# Binding a DUF4430 domain from a Hadesarchaea archaeon

The target is a DUF4430 domain-containing protein from a Hadesarchaea archaeon.

Target sequence: MIVAIAAAAAYQLGYTFGATEQIAGSVSICIIDIGTEENTVLKDENVKISEKTSVFKMLQRIADVEYQEYPGVGVYVTSIDNKAATESKWWIYQVNGVYPNVAADKYIVTDGDNIVWKYTSEWPTF

Starting minibinder: SLYIEVTAPAENSLELFKELREEVLKIKDEEARRNLLYLVMDMYQVFIGAEDDSYVEADITSKKGSYTLELELKDGVYTAKIYENN

The predicted pose of the binder on its target:
Amino acid sequence: MIVAIAAAAAYQLGYTFGATEQIAGSVSICIIDIGTEENTVLKDENVKISEKTSVFKMLQRIADVEYQEYPGVGVYVTSIDNKAATESKWWIYQVNGVYPNVAADKYIVTDGDNIVWKYTSEWPTF
Amino acid sequence: SLYIEVTAPAENSLELFKELREEVLKIKDEEARRNLLYLVMDMYQVFIGAEDDSYVEADITSKKGSYTLELELKDGVYTAKIYENN
Repeated sequence: MIVAIAAAAAYQLGYTFGATEQIAGSVSICIIDIGTEENTVLKDENVKISEKTSVFKMLQRIADVEYQEYPGVGVYVTSIDNKAATESKWWIYQVNGVYPNVAADKYIVTDGDNIVWKYTSEWPTF
Repeated sequence: SLYIEVTAPAENSLELFKELREEVLKIKDEEARRNLLYLVMDMYQVFIGAEDDSYVEADITSKKGSYTLELELKDGVYTAKIYENN
């Protein structure tokens, strides 16, 4: 009797602790080339999330990503699907229509986030 | 040896980073120039809006040398420095 009650309580507590480390949901990721006349959608996907993850890791799941890492600053994405940053166009990202003041590897996504990666000559404004 | 220094009031941060980028574009070492352009953009994204008395530095390397970019916000003034390491 006592063993069964203790096992049930530990069972629920163990499952709750384990389950609370998992994140269930999805995000949308749009990769777009910003042109002078038209913008071109290169990729547009809904991606499930099942654990804590970053904008950068989500991008890596759907594309071939090249990047530099600068300790103390963060990751800078230099190429997506062989489209590399140049002196005139580069990669920046928005979440929910806003440019975050944080590198992509430091932005932790939440369920329902709309992520847009832009290949552009535009400087993000904050 | 390379030495670049730009300064601006904190309210002119976008202009400072644009000026810094213009100076980086003059660097003859193509590999260093490219990596420094990446670093300038990464720092702009992260450091714009930093608190006073903030400091960050990062290093890049090329086949021809090693370089440091320092960025400081002190007394409401941004100072950015790029220099070659020996």

All structures and outcomes here are computed predictions, and none has been tested experimentally.

## 1. Y38S/M41F/D42M

With Y38S/M41F/D42M in the binder's second helix, predicted affinity is far lower than for the starting design, the initial reference. Binder Tyr38 lies against the target's Gln68, Tyr70, Tyr76 and Thr78, whereas serine reaches only Tyr76. Phe41 keeps methionine's partners and Met42 gains some, so the smaller residue 38 is a plausible but unproven cause.

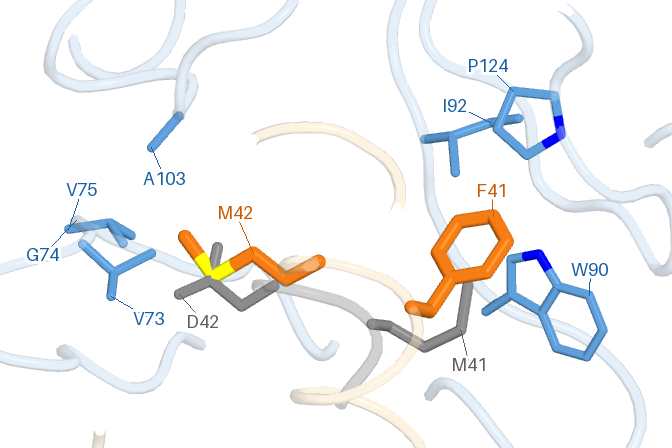
D42M and M41F near target Val73, Val75 and Trp90, with old side chains gray, new ones orange and target residues blue. Throughout, dashed lines are the polar contacts of just the one model drawn; some don't hold up in repeat predictions, and the text doesn't count them.

## 2. L39F

L39F brings a large predicted loss. Phenylalanine meets the target's Tyr70, as leucine does, but neighboring binder Tyr38 loses that contact. The bulkier side chain may disturb how the helix fits the ring.

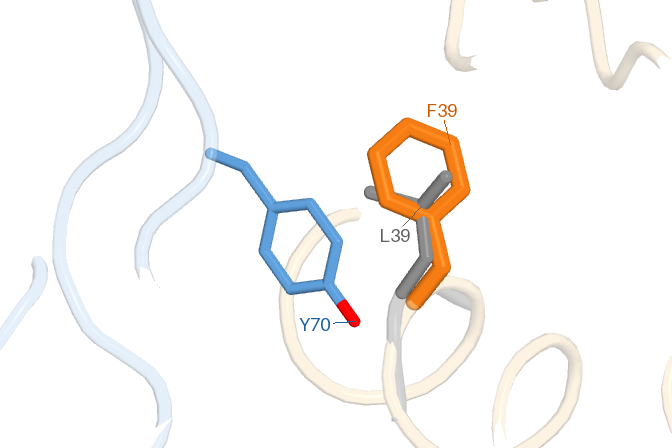
L39F beside target Tyr70.

## 3. Y44W

The calculation strongly disfavors Y44W. Binder Tyr44 rests against the target's Trp123, Pro124 and Phe126 and hydrogen-bonds to the Pro124 backbone. The mutant cannot be placed reliably, suggesting that a larger ring without the hydroxyl suits this loop poorly.

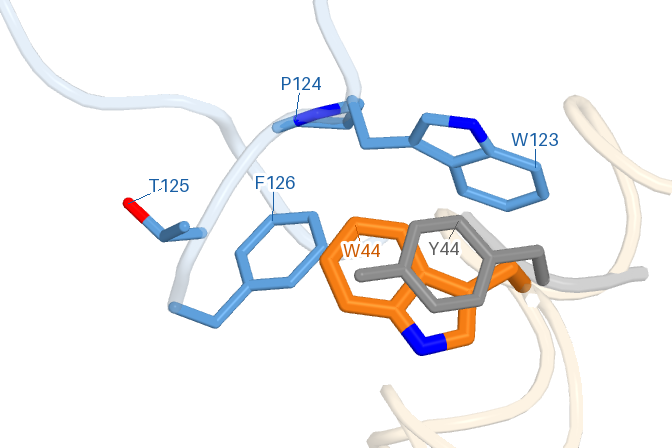
Y44W with target Trp123, Pro124 and Phe126.

## 4. R21A/I60P

R21A/I60P is far inferior by the score, and its binding mode is uncertain. Arg21, in the binder's first helix, hydrogen-bonds to the target's Glu87 backbone and lies against Trp90 and Trp123, a reach alanine lacks. Proline could also distort the second strand, where binder Ile60 meets target Tyr70.

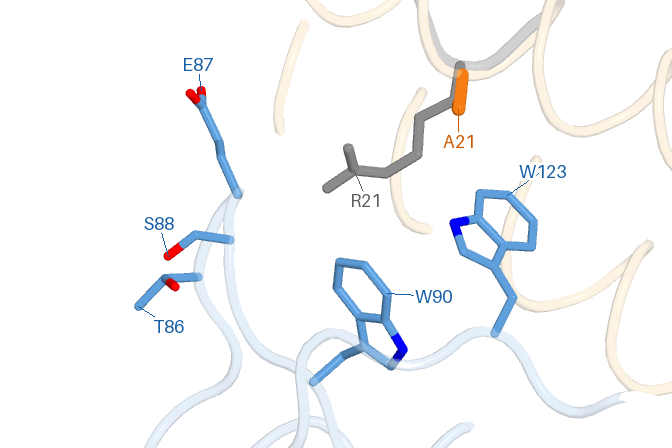
R21A, overlaid on the earlier pose, near target Glu87, Trp90 and Trp123.

## 5. R21K/L25F/Y38R

Predicted affinity falls steeply with R21K/L25F/Y38R, and no dependable complex emerges. The mutant removes arginine's guanidinium group at 21, enlarges the binder's Leu25 beside target Glu87, and puts a charge where Tyr38 meets two target tyrosines. Any of these could contribute.

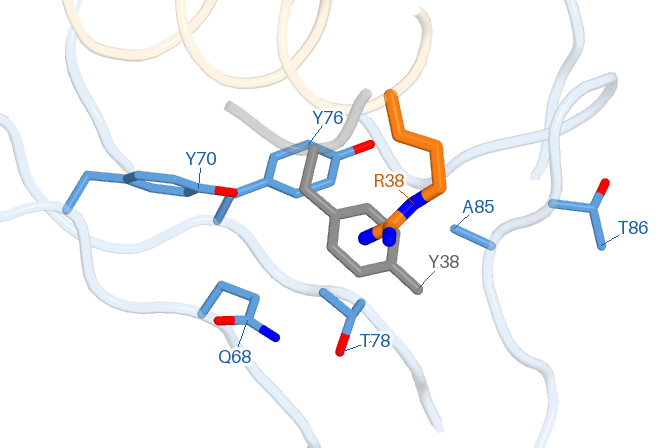
Y38R among target Gln68, Tyr70, Tyr76 and Thr78.

## 6. K18R/Y44W/Q45N

K18R/Y44W/Q45N is heavily disfavored by the calculation, again without a trustworthy placement. In the reference, binder Lys18 touches target Trp123, and Gln45 hydrogen-bonds with target Asn101 and Val102. Y44W has the same effect alone, so little can be said about its companions.

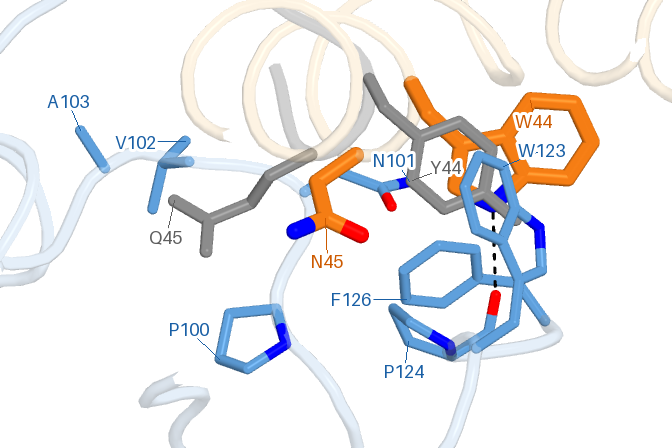
Q45N and Y44W near target Asn101, Val102 and Trp123.

## 7. D42L

With D42L the modelled interface improves, and this mutant becomes the reference. Binder Asp42 sits against the target's Tyr70, Val73 and Tyr76; leucine keeps these and adds Val75 and Ala103. The site is largely nonpolar, so leucine probably fills it better while avoiding the cost of stripping water from a carboxylate.

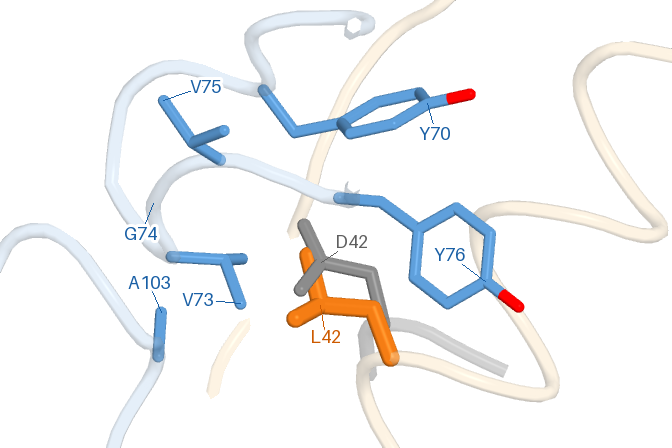
D42L among target Tyr70, Val73, Val75, Tyr76 and Ala103.

## 8. R21K/L42K/I48V

R21K/L42K/I48V gives a predicted loss. Lys42 hydrogen-bonds to target Gln68 and keeps only Tyr76 of leucine's partners, consistent with a charge avoiding the nonpolar site. The binder shifts: its Leu14, Phe17 and Lys18 move from target Trp123 to Phe126. Lys21 loses the bond to target Glu87, and Val48 trades target Phe126 for packing on Asn101 and Val102.

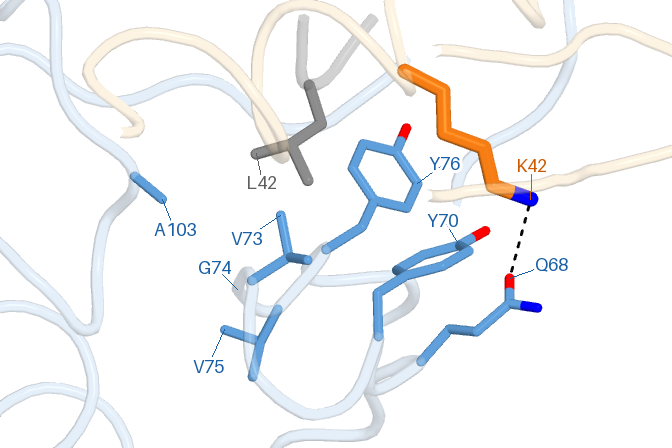
L42K near target Gln68, Val73 and Tyr76.

## 9. N35E/E57D

N35E/E57D leaves predicted affinity about the same, and the reference stands. Glu35, in the second helix, retains asparagine's hydrogen bonds to target Tyr70 and adds one to Gln68, while binder Leu42 loses target Ala103. Strand residue 57 only grazes the target in either form.

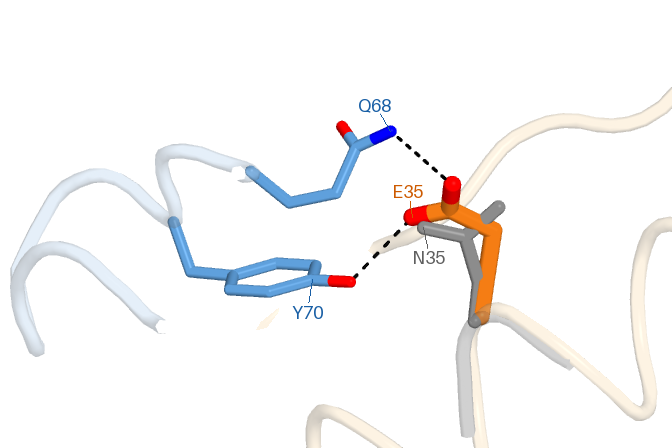
N35E beside target Gln68 and Tyr70.

## 10. K18R/Y38L

The modelled interface deteriorates sharply with K18R/Y38L. Arg18 preserves the contact with target Trp123, but Leu38 gives up target Tyr70 and Thr78, keeping only Tyr76. The resemblance to Ser38 suggests that this position needs to span the patch.

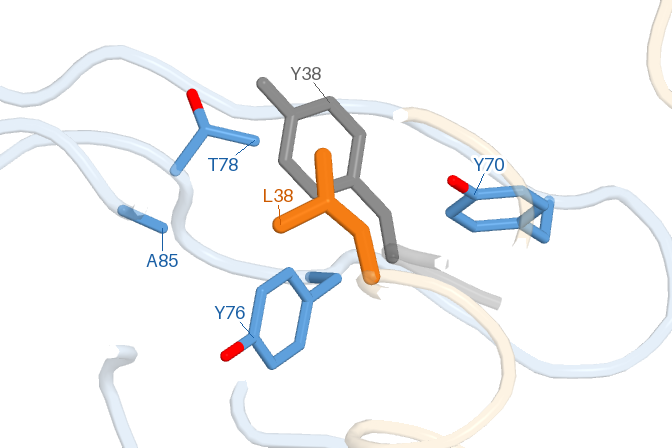
Y38L near target Tyr70, Tyr76 and Thr78.

## 11. Y38P/F47Y

Y38P/F47Y is superior by the score, and both replacements enter the reference. Though much smaller than tyrosine, Pro38 still touches the target's Tyr70, Tyr76 and Thr78, perhaps because its compact ring fits closely against aromatic faces. Residue 47 remains marginal to the interface, and binder Arg21 regains target Trp90. Neither replacement is tested alone.

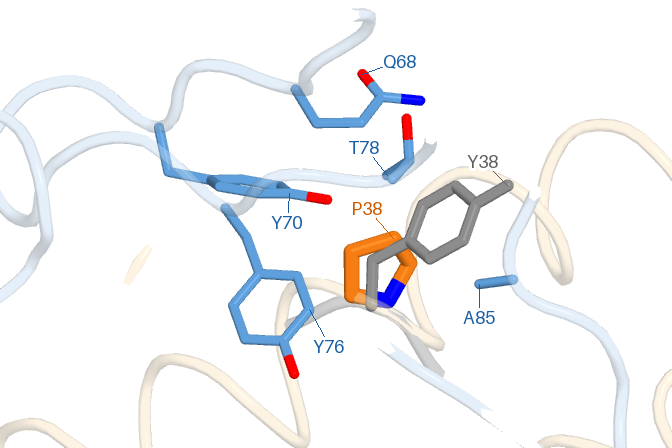
Y38P with target Tyr70, Tyr76 and Thr78.

## 12. M41L/A58V

The calculation is essentially indifferent to M41L/A58V, so neither is kept. Leu41 meets the target's Tyr76, Trp90 and Trp123 just as methionine does, suggesting that either aliphatic chain suits this aromatic cluster. Strand residue 58 stays at the fringe.

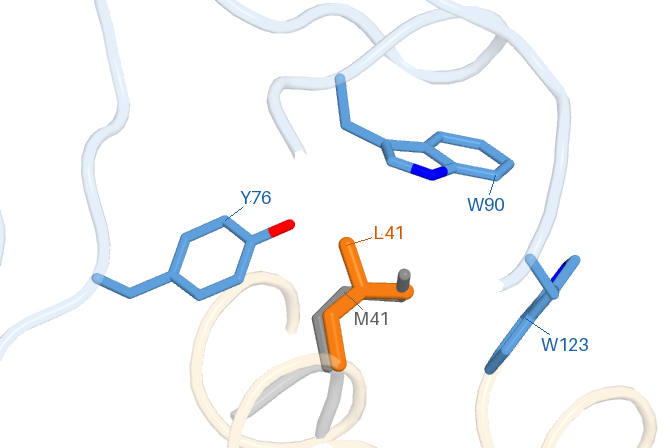
M41L against target Tyr76, Trp90 and Trp123.

## 13. L39W/Y44K/V46I

A large predicted loss follows L39W/Y44K/V46I, with no credible binding geometry. The mutant enlarges binder Leu39 beside target Tyr70, removes the ring that meets target Trp123, and extends Val46 near target Val102 and Ala103. Positions 39 and 44 are already sensitive to single replacements, making both suspects.

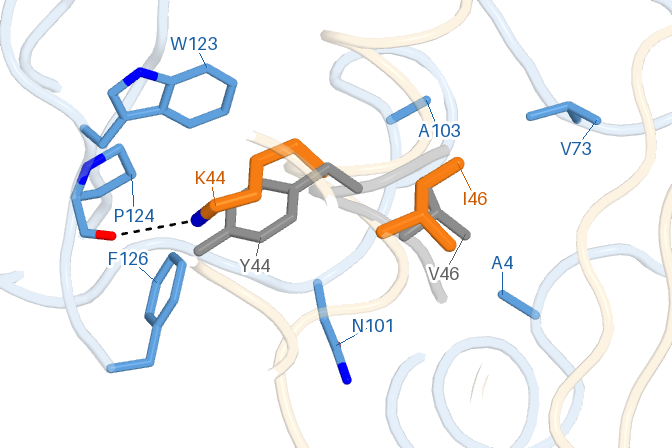
Y44K and V46I near target Val73, Ala103, Trp123 and Phe126.

## 14. F17L/L25A/R34Y

For F17L/L25A/R34Y, predicted affinity is much lower. Leu17 still reaches target Trp123, Ala25 nearly loses target Glu87, and residue 34 remains peripheral. The unchanged binder Tyr44 loses target Trp123 and Pro124, so trimming the first helix may unsettle the second.

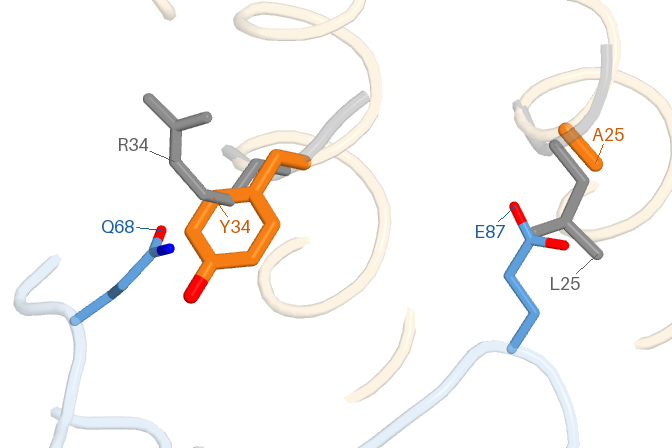
R34Y and L25A near target Gln68 and Glu87.

## 15. F17N

F17N makes the modelled interface deteriorate greatly. Binder Phe17 packs against target Trp123, which asparagine scarcely reaches. A small polar amide probably cannot supply the nonpolar surface needed here, and it may also weaken the binder's own packing.

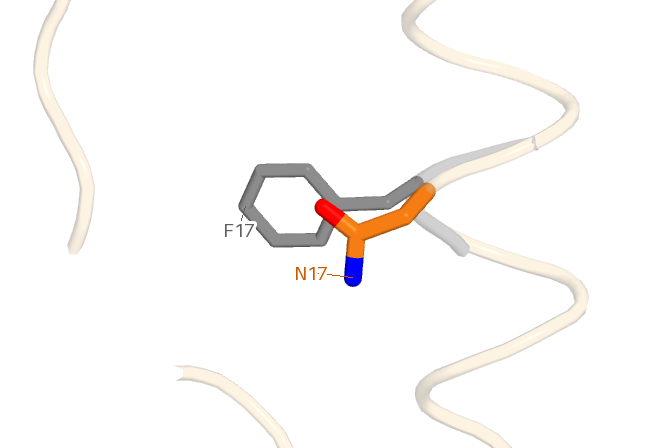
F17N, with the old binder overlaid on the new pose and no target residue close enough to draw.

## 16. R34Q/P38F/L42M

R34Q/P38F/L42M is inferior by the score. Phe38 gains target Gln68, and Met42 keeps most of leucine's partners, but both lose target Tyr70. Residue 34 hardly participates before or after, so the reduced cover on Tyr70 is the likelier explanation.

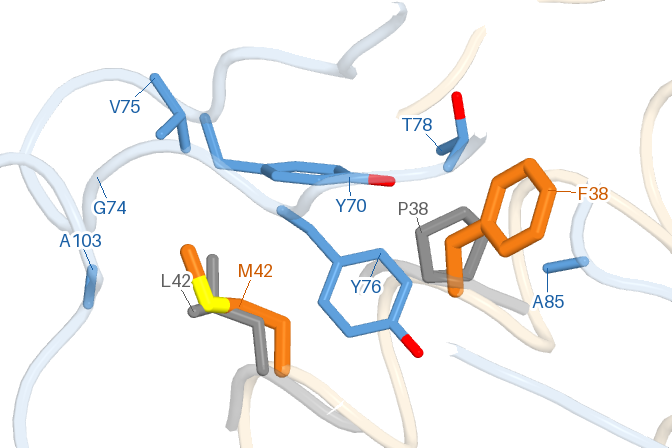
L42M and P38F near target Tyr70, Val75, Tyr76 and Thr78.

## 17. L25Y/L39I/M43V

The calculation weighs heavily against L25Y/L39I/M43V. Tyr25 adds a hydrogen bond to the target's Glu87 backbone, but Ile39 and Val43 lose steady contact with target Tyr70 and Val73, respectively. Binder residues 35, 38 and 42 also release Tyr70, which instead meets strand residues 57 and 58. The two β-branched side chains may fit the helix poorly.

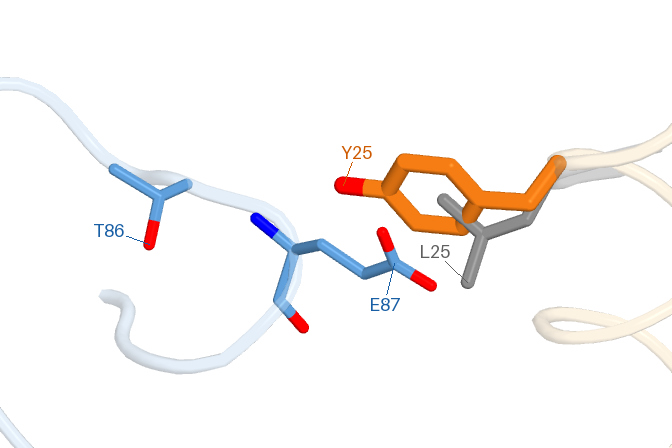
L25Y beside target Thr86 and Glu87.

## 18. N35D/I48G/G49N

N35D/I48G/G49N yields a predicted gain, and all three replacements join the reference. Asp35 keeps the hydrogen bonds to target Gln68 and Tyr70. In the binder's loop, Gly48 drops a backbone bond to target Asn101, while Asn49 makes a new contact with target Phe126. Moving the flexible glycine may help the loop settle, but the contacts do not clearly explain the gain.

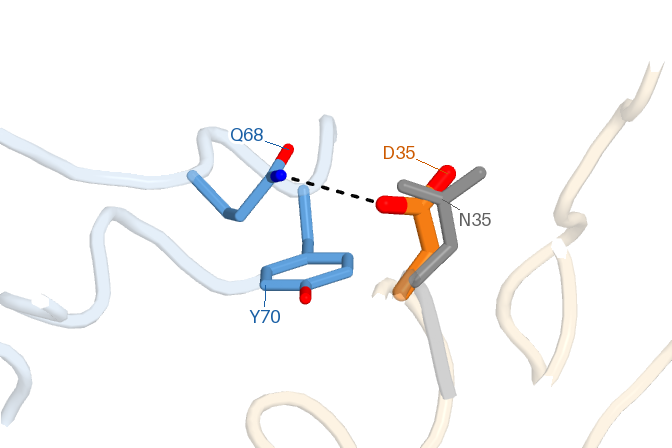
N35D with target Gln68 and Tyr70.

## 19. Q45Y/I60Y

Predicted affinity is lower with Q45Y/I60Y. Tyr45 spreads across the target's Ile92, Tyr93, Tyr99 to Val102, and Pro124, exchanging glutamine's hydrogen bond to the Val102 backbone for one to Tyr93. Tyr60 keeps isoleucine's contact with target Tyr70. The broader contact does not explain the loss.

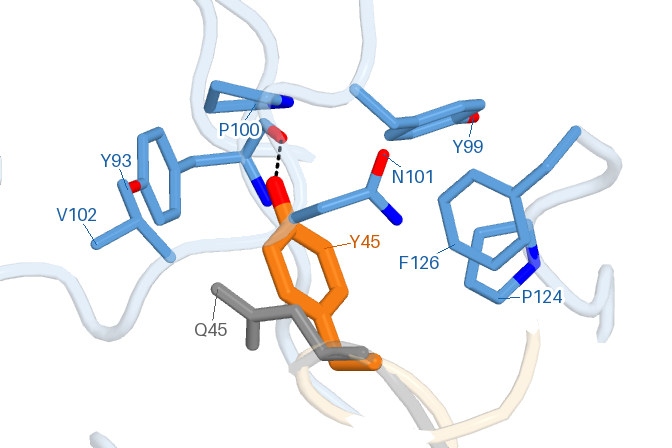
Q45Y among target Tyr93, Asn101, Val102 and Pro124.

## The resulting design

The best design is mutant 18, carrying N35D/Y38P/D42L/F47Y/I48G/G49N. It is far superior to the start by the score, and its interface is predicted with confidence.

Final sequence: SLYIEVTAPAENSLELFKELREEVLKIKDEEARRDLLPLVMLMYQVYGNAEDDSYVEADITSKKGSYTLELELKDGVYTAKIYENN

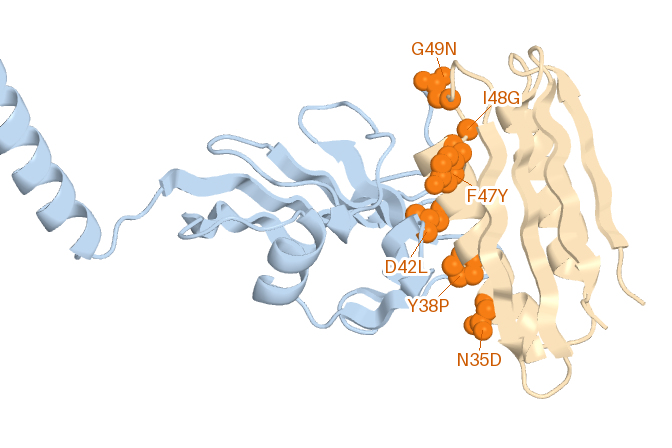
The final complex, with the target pale blue, the binder pale orange and the replaced side chains as orange spheres.

## What the target asks of a binder

The predictions favor a helix that covers the target's Tyr70 and Tyr76 and the nonpolar site beside them. Leucine at binder position 42 is the only replacement with an isolated predicted gain, and leucine is also preferred at 39. Position 38 does best with proline or tyrosine, which can reach Tyr70, Tyr76 and Thr78 together. Methionine or leucine serves at 41.

Around the target's Trp123, the calculation favors binder Phe17 and Tyr44, with Arg21 bridging to the target's Glu87 backbone. Polar residues at binder positions 35 and 45 supply hydrogen bonds, and the best design pairs Gly48 with Asn49 near target Phe126.

The predictions argue against charge at 42, aromatic bulk at 39, tryptophan at 44, a small polar residue at 17, and changes that pull the second helix off target Tyr70. Extra contacts alone do not ensure higher predicted affinity.